Substitutions in a minibinder against SCO1/SenC

Our target was the electron transport protein SCO1/SenC from Methylobacteriaceae.

Target sequence: MTPPPRHRSVRRLRPRRARAASLLALLLLPVAAPGLRAEPSARPGPAAAGAGLLAGHFRLVDPAGRTIDSDMLAGKPYGLFFGFTHCPDICPTTLAQLSTALRGIADPDLRIYFVTLDPERDTPAALASYMQSFDPRIVALGSERAAIDEAVASFGVVAERTALPEGRYTYAHTAAVLVVDENGLIADRVSAKMEPMALAARLAPLARPPETAR

Starting binder: GEERRRRKERLERIKKEMEETLEKIEEYLEEHGAGPGDPAYEEWERALEEFEEIFGGDPDEFLEWDGDPTEDDLDAFNEMALQLRTAYKKVQQ

Predicted complex (target, then binder):
């Protein structure tokens, strides 16, 4: 009877996890002669390695009180960015970079949803006012805490609330813009820290193909 | 160039944070004798499953990743660090 595996010790990943599924593995190794293997390509970096693995969902509300339900978006790709209006730097910088990139994309139906992590301060009126400075295809969404927490969890996003002096607080959170494909899977995680034309190219899957590329 | 060097330096800082968090989780589980059936152990198992679903590998695979990071990669590593810190808090609950 084999003992149960220990907890997954990540520090000993230098192979502590016994994937020893089969003893026979031991037979082989290793050594592939170096010249025998093709030059190893680097494993994908983390931005690419997770593509297409996770489907998320949300049912949230825009500042005008309209419900946006991701189930009703099926068949349409969209962008998704989690942030909050009291973010001092990364959120407004990201939204401005997105707005600049979107000027190069002529699809009026493209949508990027900015989901607040902070519904207690980001009321519908606060969101409406905040979004006036950015491209109108970026639509703010909020709701009750529970609905936001569900959206956060389903997209594999975390936000960590951090206390600040005098009763204030902030969030550390996912900074990437998620590209959600027409099947609801996260197809790409895009850093806004790039030149506007490069960013527009990375966001191109959110747009409808040109009616005819002519 | 200089930008590539800065990205590599940022990556190493993030990896160090991830390693420290993983060490804290492992230490916590050992101190509490946590094994299968224990809530802390089960929460950590769940967190690892979730991590793999999000990123396509476990934390040690990414700590060993030796590529040249893009900005997308750095954002993903930052998110990994945040996921691990959040998992640590949940494991303690």
């Amino acid at each position: 009877m084999t003992p149960p595996p220990r907890h997954r010790s990540v520090r000993r990943l230098r192979p502590r996890r016994a994937r020893a599924a089969s003893l026979l593995a031991l037979l082989l190794l290793p050594v592939a002669a170096p010249g025998l293997r093709a030059e190893p390509s680097a494993r994908p970096g983390p931005a690419a390695a997770g593509a297409g693995l996770l489907a998320g969902h949300f049912r949230l509300v825009d500042p005008a009180g309209r419900t946006i339900d991701s189930d009703m978006l099926a068949g349409k790709p969209y962008g998704l960015f989690f942030g909050f209006t009291h973010c001092p730097d990364i959120c407004p910088t990201t939204l401005a970079q997105l707005s600049t990139a979107l000027r190069g994309i002529a699809d009026p139906d493209l949508r990027i949803y900015f989901v607040t992590l902070d519904p207690e301060r980001d009321t519908p009126a606060a969101l409406a006012s905040y979004m006036q400075s950015f491209d109108p295809r970026i639509v703010a969404l909020g709701s009750e805490r529970a609905a936001i927490d569900e959206a956060v969890a389903s997209f594999g996003v975390v936000a960590e609330r951090t206390a600040l002096p005098e009763g204030r607080y902030t969030y550390a959170h996912t900074a990437a813009v998620l590209v959600v494909d027409e099947n609801g899977l996260i197809a790409d995680r895009v850093s806004a820290k790039m030149e506007p034309m490069a960013l527009a190219a990375r966001l191109a899957p959110l747009a409808r193909p040109p009616e005819t590329a002519r | 160039g200089e930008e590539r060097r800065r990205r590599k330096e940022r990556l190493e800082r993030i990896k160090k944070e991830m390693e420290e968090t993983l060490e804290k989780i492992e230490e916590y589980l050992e101190e509490h004798g946590a094994g299968p059936g224990d809530p802390a152990y089960e929460e950590w198992e769940r967190a690892l499953e979730e991590f793999e679903e999000i990123f396509g590998g476990d934390p040690d695979e990414f700590l060993e990743w030796d590529g040249d990071p893009t900005e997308d990669d750095l954002d993903a590593f930052n998110e990994m660090a945040l996921q691990l810190r959040t998992a640590y808090k949940k494991v303690q609950q």

Every structure and effect I describe was computed rather than measured, and real binding may differ.

1. We began with A76Y, in the binder's fourth helix, where alanine rested against target P46. In this mutant, predicted recognition of the target was better. Tyrosine kept that contact and also reached target A47 and R189, probably because its ring covered surface that a methyl group could not. The binder resettled, gaining some contacts and losing hydrogen bonds to the backbone of target R43 and G50. This mutant became the working design.

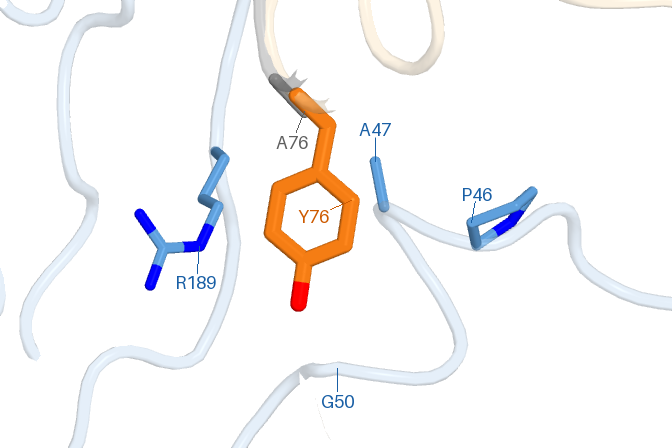
A76Y is shown with the old side chain gray, the new one orange, and target P46, A47, G50 and R189 blue. The close-ups each come from a single predicted structure, whose polar contacts are dashed; some don't hold up in repeat predictions, and the text doesn't count them.

2. Let's talk about Q83L, further along that helix, where glutamine lay against target V158. It helped predicted binding. Leucine met the same valine, which suggests that a nonpolar side chain suited this partner better than an amide did. As the binder moved, its E79 hydrogen-bonded to target T174 and its T86 met target E160. Q83L was carried forward.

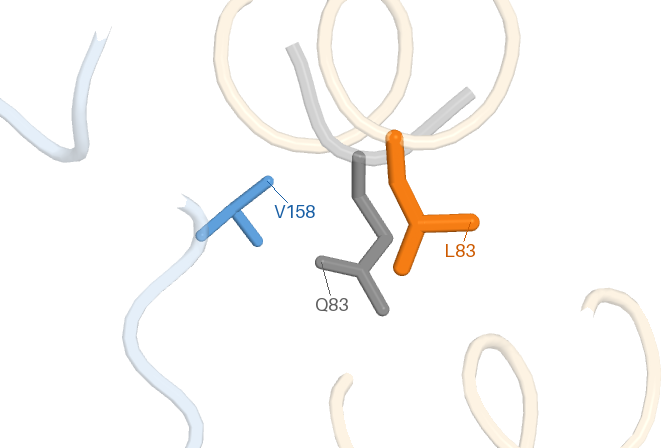
Q83L is shown beside target V158.

3. Next came E64V, in helix 3, where glutamate only grazed target A21. With the working design as the baseline, predicted affinity stayed about level. Valine found no lasting partner, and binder T86 slipped away from target E160. The glutamate had apparently contributed little, and the working design stood.

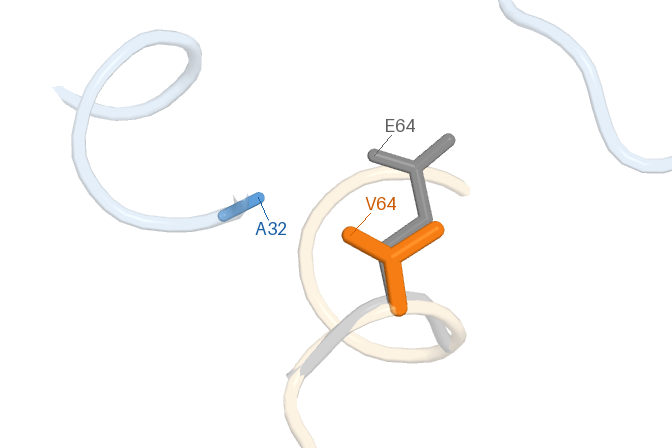
E64V is shown with target A32, the previous binder overlaid on the new pose.

4. E26R/A34G changed a helix 1 glutamate that touched target L13 and a loop alanine with no regular target partner. With these swapped in, the binder was predicted to bind much like the working design. Neither new residue held on to the target, so the contact with L13 seemed dispensable. Neither substitution was kept.

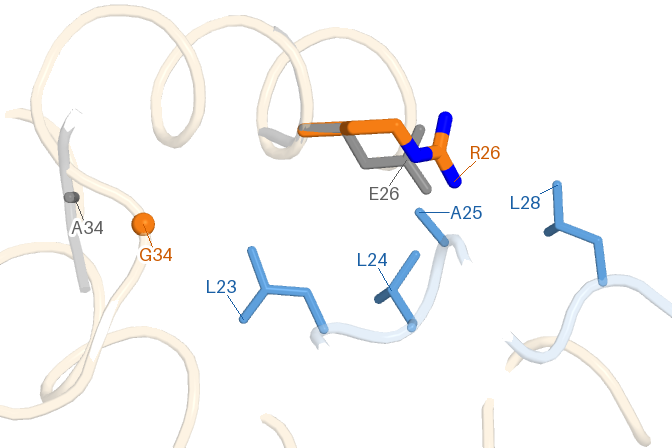
E26R/A34G is shown with target L23, L24, A25 and L28, the previous binder overlaid on the new pose.

5. L22F replaced a helix 1 leucine that made no consistent contact with the target. Once it was introduced, the modelled interaction persisted essentially unaltered. The phenylalanine just brushed target L13, probably burying too little surface to matter, and leucine stayed.

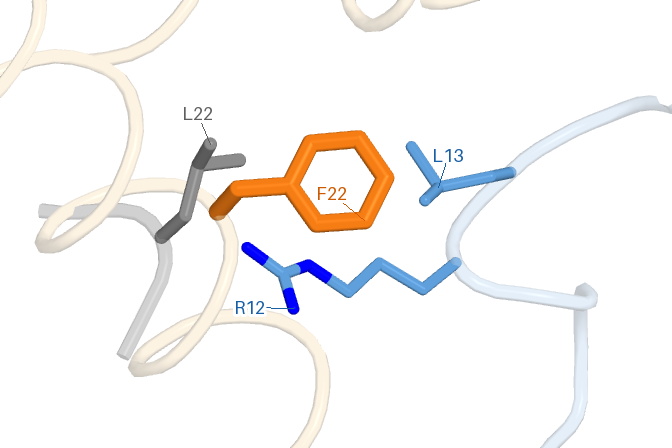
L22F is shown with target R12 and L13.

6. E53R/T86I involved two helices. In helix 2, E53 skimmed target L54, while in helix 4, T86 leaned on target E160 and hydrogen-bonded to it. In this mutant, predicted recognition was better. Arginine settled against target L54 and donated a hydrogen bond to the backbone of target A153, while isoleucine stayed against E160 without a hydrogen bond. Arginine's long stem and polar tip offered a plausible explanation, but neither substitution was tested alone. Both entered the working design.

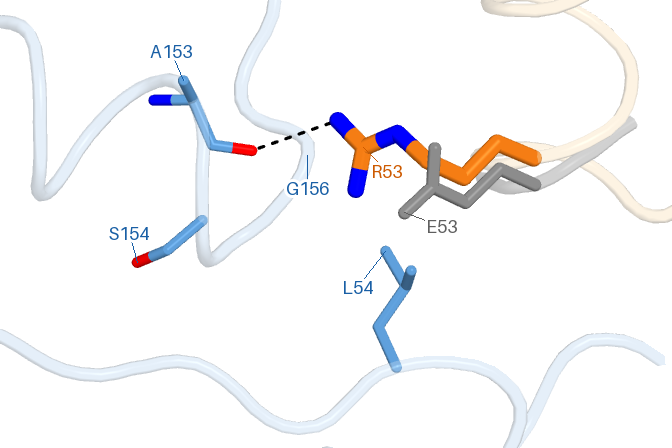
E53R is shown with target L54, A153, S154 and G156.

7. Let's turn to E26W. By now, this helix 1 glutamate lay against target V10 and R11, forming a salt bridge with the arginine. The substitution made little difference to predicted binding. Tryptophan contacted target R6 and V10, and its broad ring may have compensated for the lost charge pair. It was not retained.

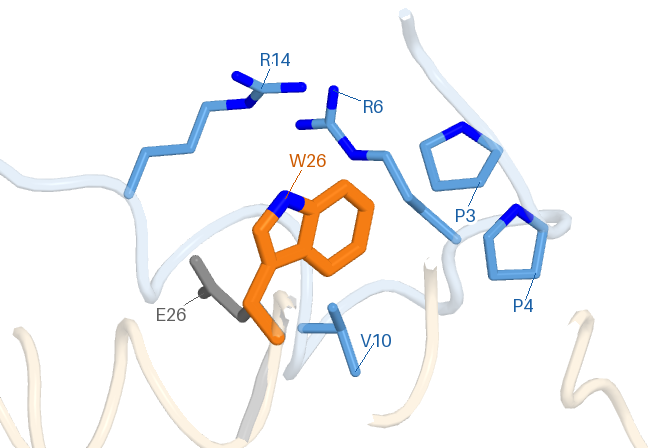
E26W is shown with target R6, V10 and nearby residues, the previous binder overlaid on the new pose.

8. L22Y/E26Q altered that same glutamate along with the helix 1 leucine, which now touched target R11. Against the working design, computed affinity remained near baseline. Tyrosine met target L13, while glutamine lost the salt bridge and only grazed target V10. Again, the exact contacts with the target's N-terminal stretch appeared unimportant, and the pair was set aside.

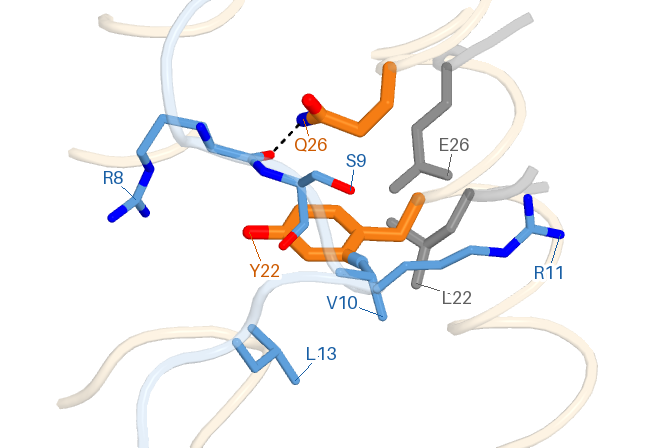
L22Y/E26Q is shown with target R8, S9, V10, R11 and L13.

9. E61D/W65F changed a helix 3 glutamate with no stable target partner and a loop tryptophan that covered target G45 and P46. Swapping these in left expected binding close to that of the working design. Aspartate remained unengaged, and phenylalanine touched only P46. A smaller ring seemed sufficient there, but the pair was not adopted.

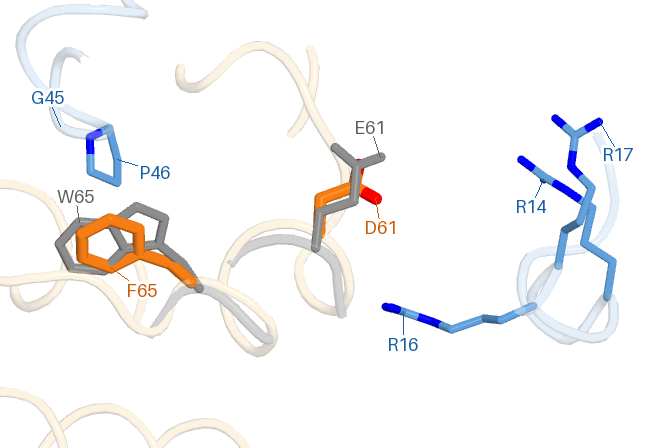
E61D/W65F is shown with target R14, R16, R17, G45 and P46.

10. E61D then came alone, shortening the same unengaged side chain while preserving its charge. Once it was in place, the predicted interaction was about as before. Aspartate again found no partner, which would explain the indifference, and binder E26 lost touch with target V10 at no evident cost. The working design kept E61.

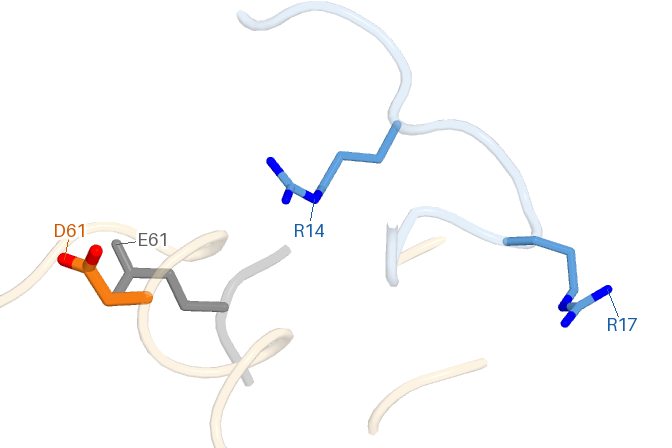
E61D is shown with target R14 and R17.

11. E45T replaced a helix 2 glutamate that had no persistent contact with the target. In this mutant, predicted recognition was intact. Threonine also stayed out of the interface. The binder repositioned and its E23 formed a salt bridge with target R11, but that pairing apparently added little, and E45T was left behind.

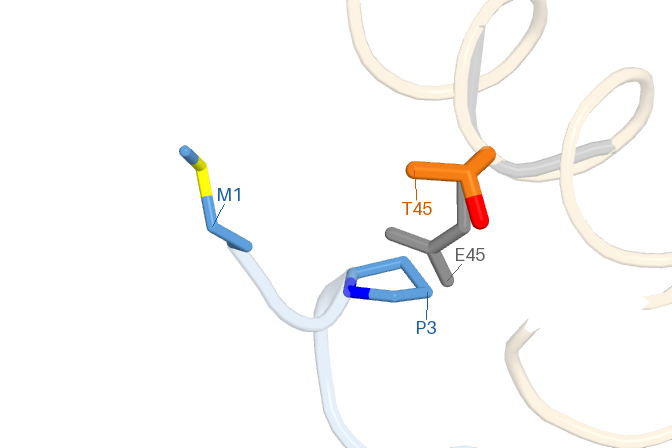
E45T is shown with target M1 and P3, the previous binder overlaid on the new pose.

12. Let's consider D58K, a charge reversal in a binder loop where aspartate lightly touched target R12. It did not appreciably change predicted binding. Lysine made no lasting contact, so this position probably lay too far toward the edge for its charge to matter. Aspartate stayed.

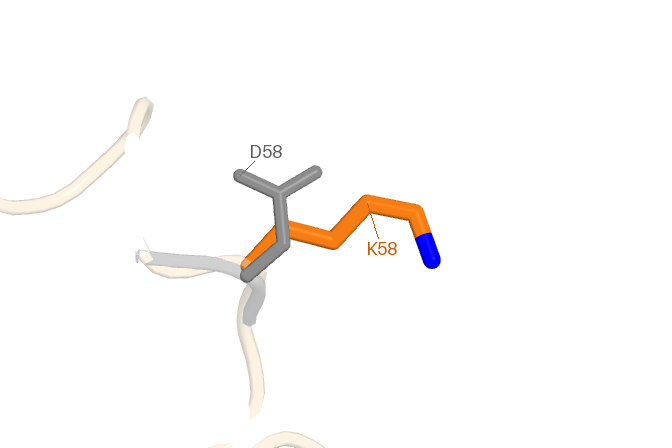
D58K is shown with the previous binder overlaid on the new pose and no target residue near enough to draw.

13. W65E put an acid in place of the loop tryptophan lying over target G45 and P46. Relative to the working design, predicted affinity held roughly steady. Glutamate still touched P46, perhaps through its methylene groups. Together with the earlier phenylalanine, this suggested that the position needed neither great bulk nor a ring. The working design was unchanged.

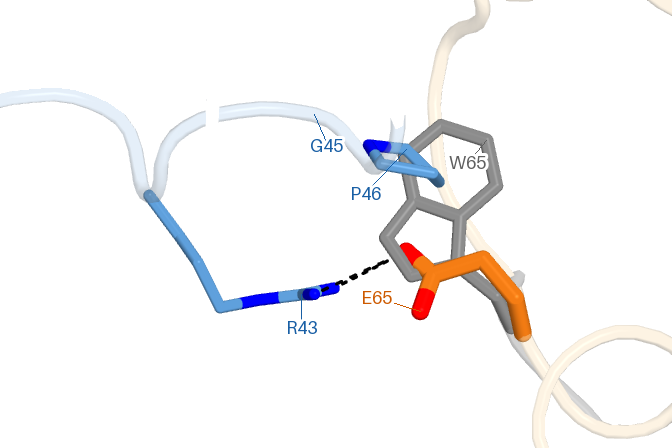
W65E is shown with target R43, G45 and P46.

14. I86K replaced the helix 4 isoleucine resting on target E160. With lysine swapped in, the binder was expected to bind about as well as the working design. Lysine kept that contact and added a hydrogen bond to the backbone of target A159, but formed no salt bridge with E160. The cost of drawing its charge out of water may have cancelled any gain. Isoleucine remained.

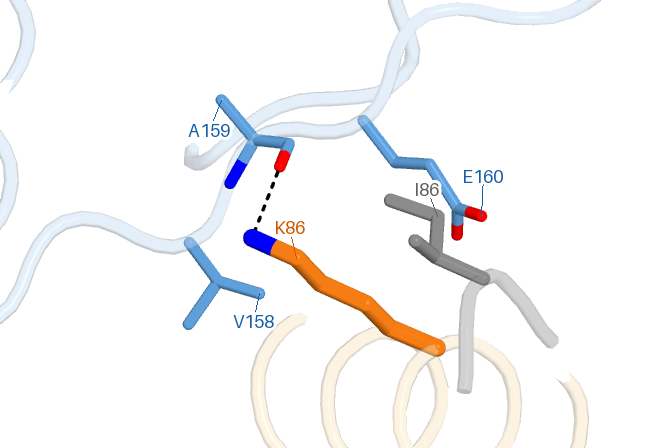
I86K is shown with target V158, A159 and E160.

15. L48K/F77Y changed a helix 2 leucine outside the interface and a helix 4 phenylalanine against target P46. Once both were introduced, the modelled interaction carried on much as before. Lysine did not engage the target, and tyrosine kept the proline contact, presumably because its ring served as phenylalanine's had. Neither was carried forward.

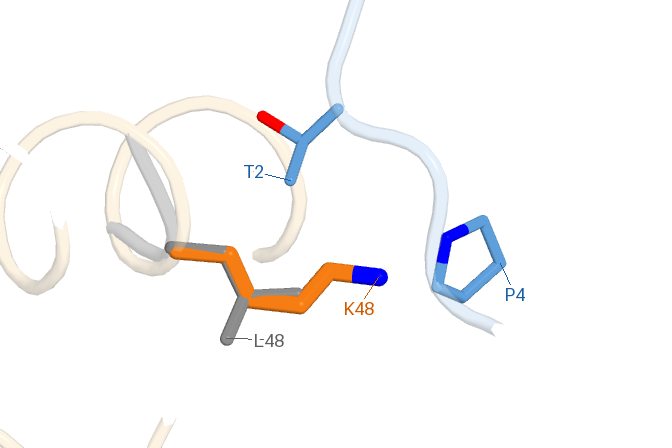
L48K is shown with target T2 and P4, the previous binder overlaid on the new pose.

16. E71A/D72V replaced two acids early in helix 4. Binder E71 lay against target K193. Binder D72 hydrogen-bonded to the backbone of target S191 and formed a salt bridge with target R202, while sitting near the like-charged target D188. In this mutant, predicted recognition was far poorer. Alanine only brushed target A47, and valine turned to target P46. As the binder moved, its D73 lost its hold on target G45 and A47, and its Y76 also left A47. New salt bridges, from binder E61 and D75 to target R43 and K193 respectively, did not compensate. Losing the polar anchor at D72 was a likely cause, although the two substitutions were not separated. The pair was dropped.

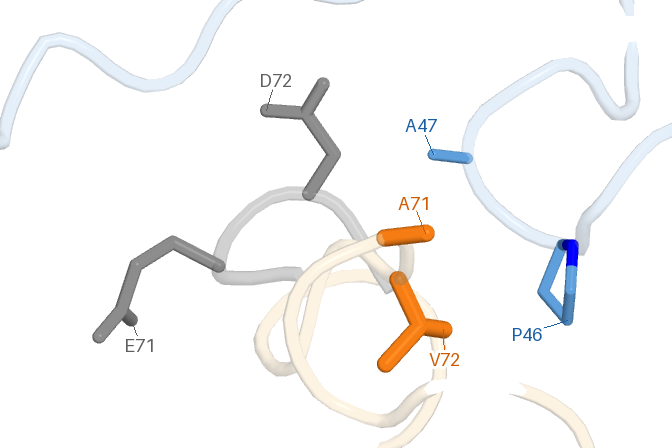
E71A/D72V is shown with target P46 and A47, the previous binder overlaid on the new pose.

The best design overall was therefore mutant 6, carrying A76Y/Q83L/E53R/T86I. Its predicted binding was far better than that of the starting binder, and its interface was modelled with confidence.

Final binder: GEERRRRKERLERIKKEMEETLEKIEEYLEEHGAGPGDPAYEEWERALEEFERIFGGDPDEFLEWDGDPTEDDLDYFNEMALLLRIAYKKVQQ

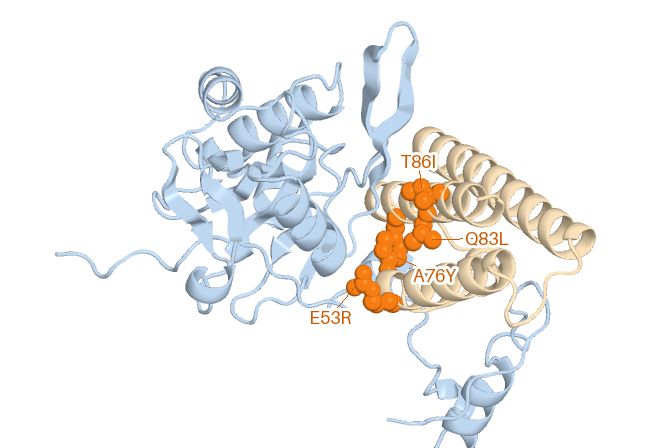
The final complex is shown with the target pale blue, the binder pale orange, and side chains that differ from the start as orange spheres.

So what did this target want? The predictions favored an interface carried by binder helix 4, with tyrosine at 76 spanning target P46, A47 and R189, and a nonpolar leucine at 83 against target V158. They also favored, as a pair, arginine at 53 in helix 2, reaching target L54 and A153, and isoleucine at 86 against target E160, where lysine served about as well.

Around these, binder D73, D75, E79 and K89 supplied hydrogen bonds or salt bridges, and binder L82 sat against target V158, A172 and H173, although none of those positions was varied. Either phenylalanine or tyrosine at binder position 77 could meet target P46.

The predictions gave little reason to pursue the target's N-terminal stretch, or to rework binder positions 58, 61, 64 and 65. What they argued against most strongly was trading both acids at 71 and 72 for small nonpolar side chains. They favored keeping that end of helix 4 acidic, facing target S191, K193 and R202.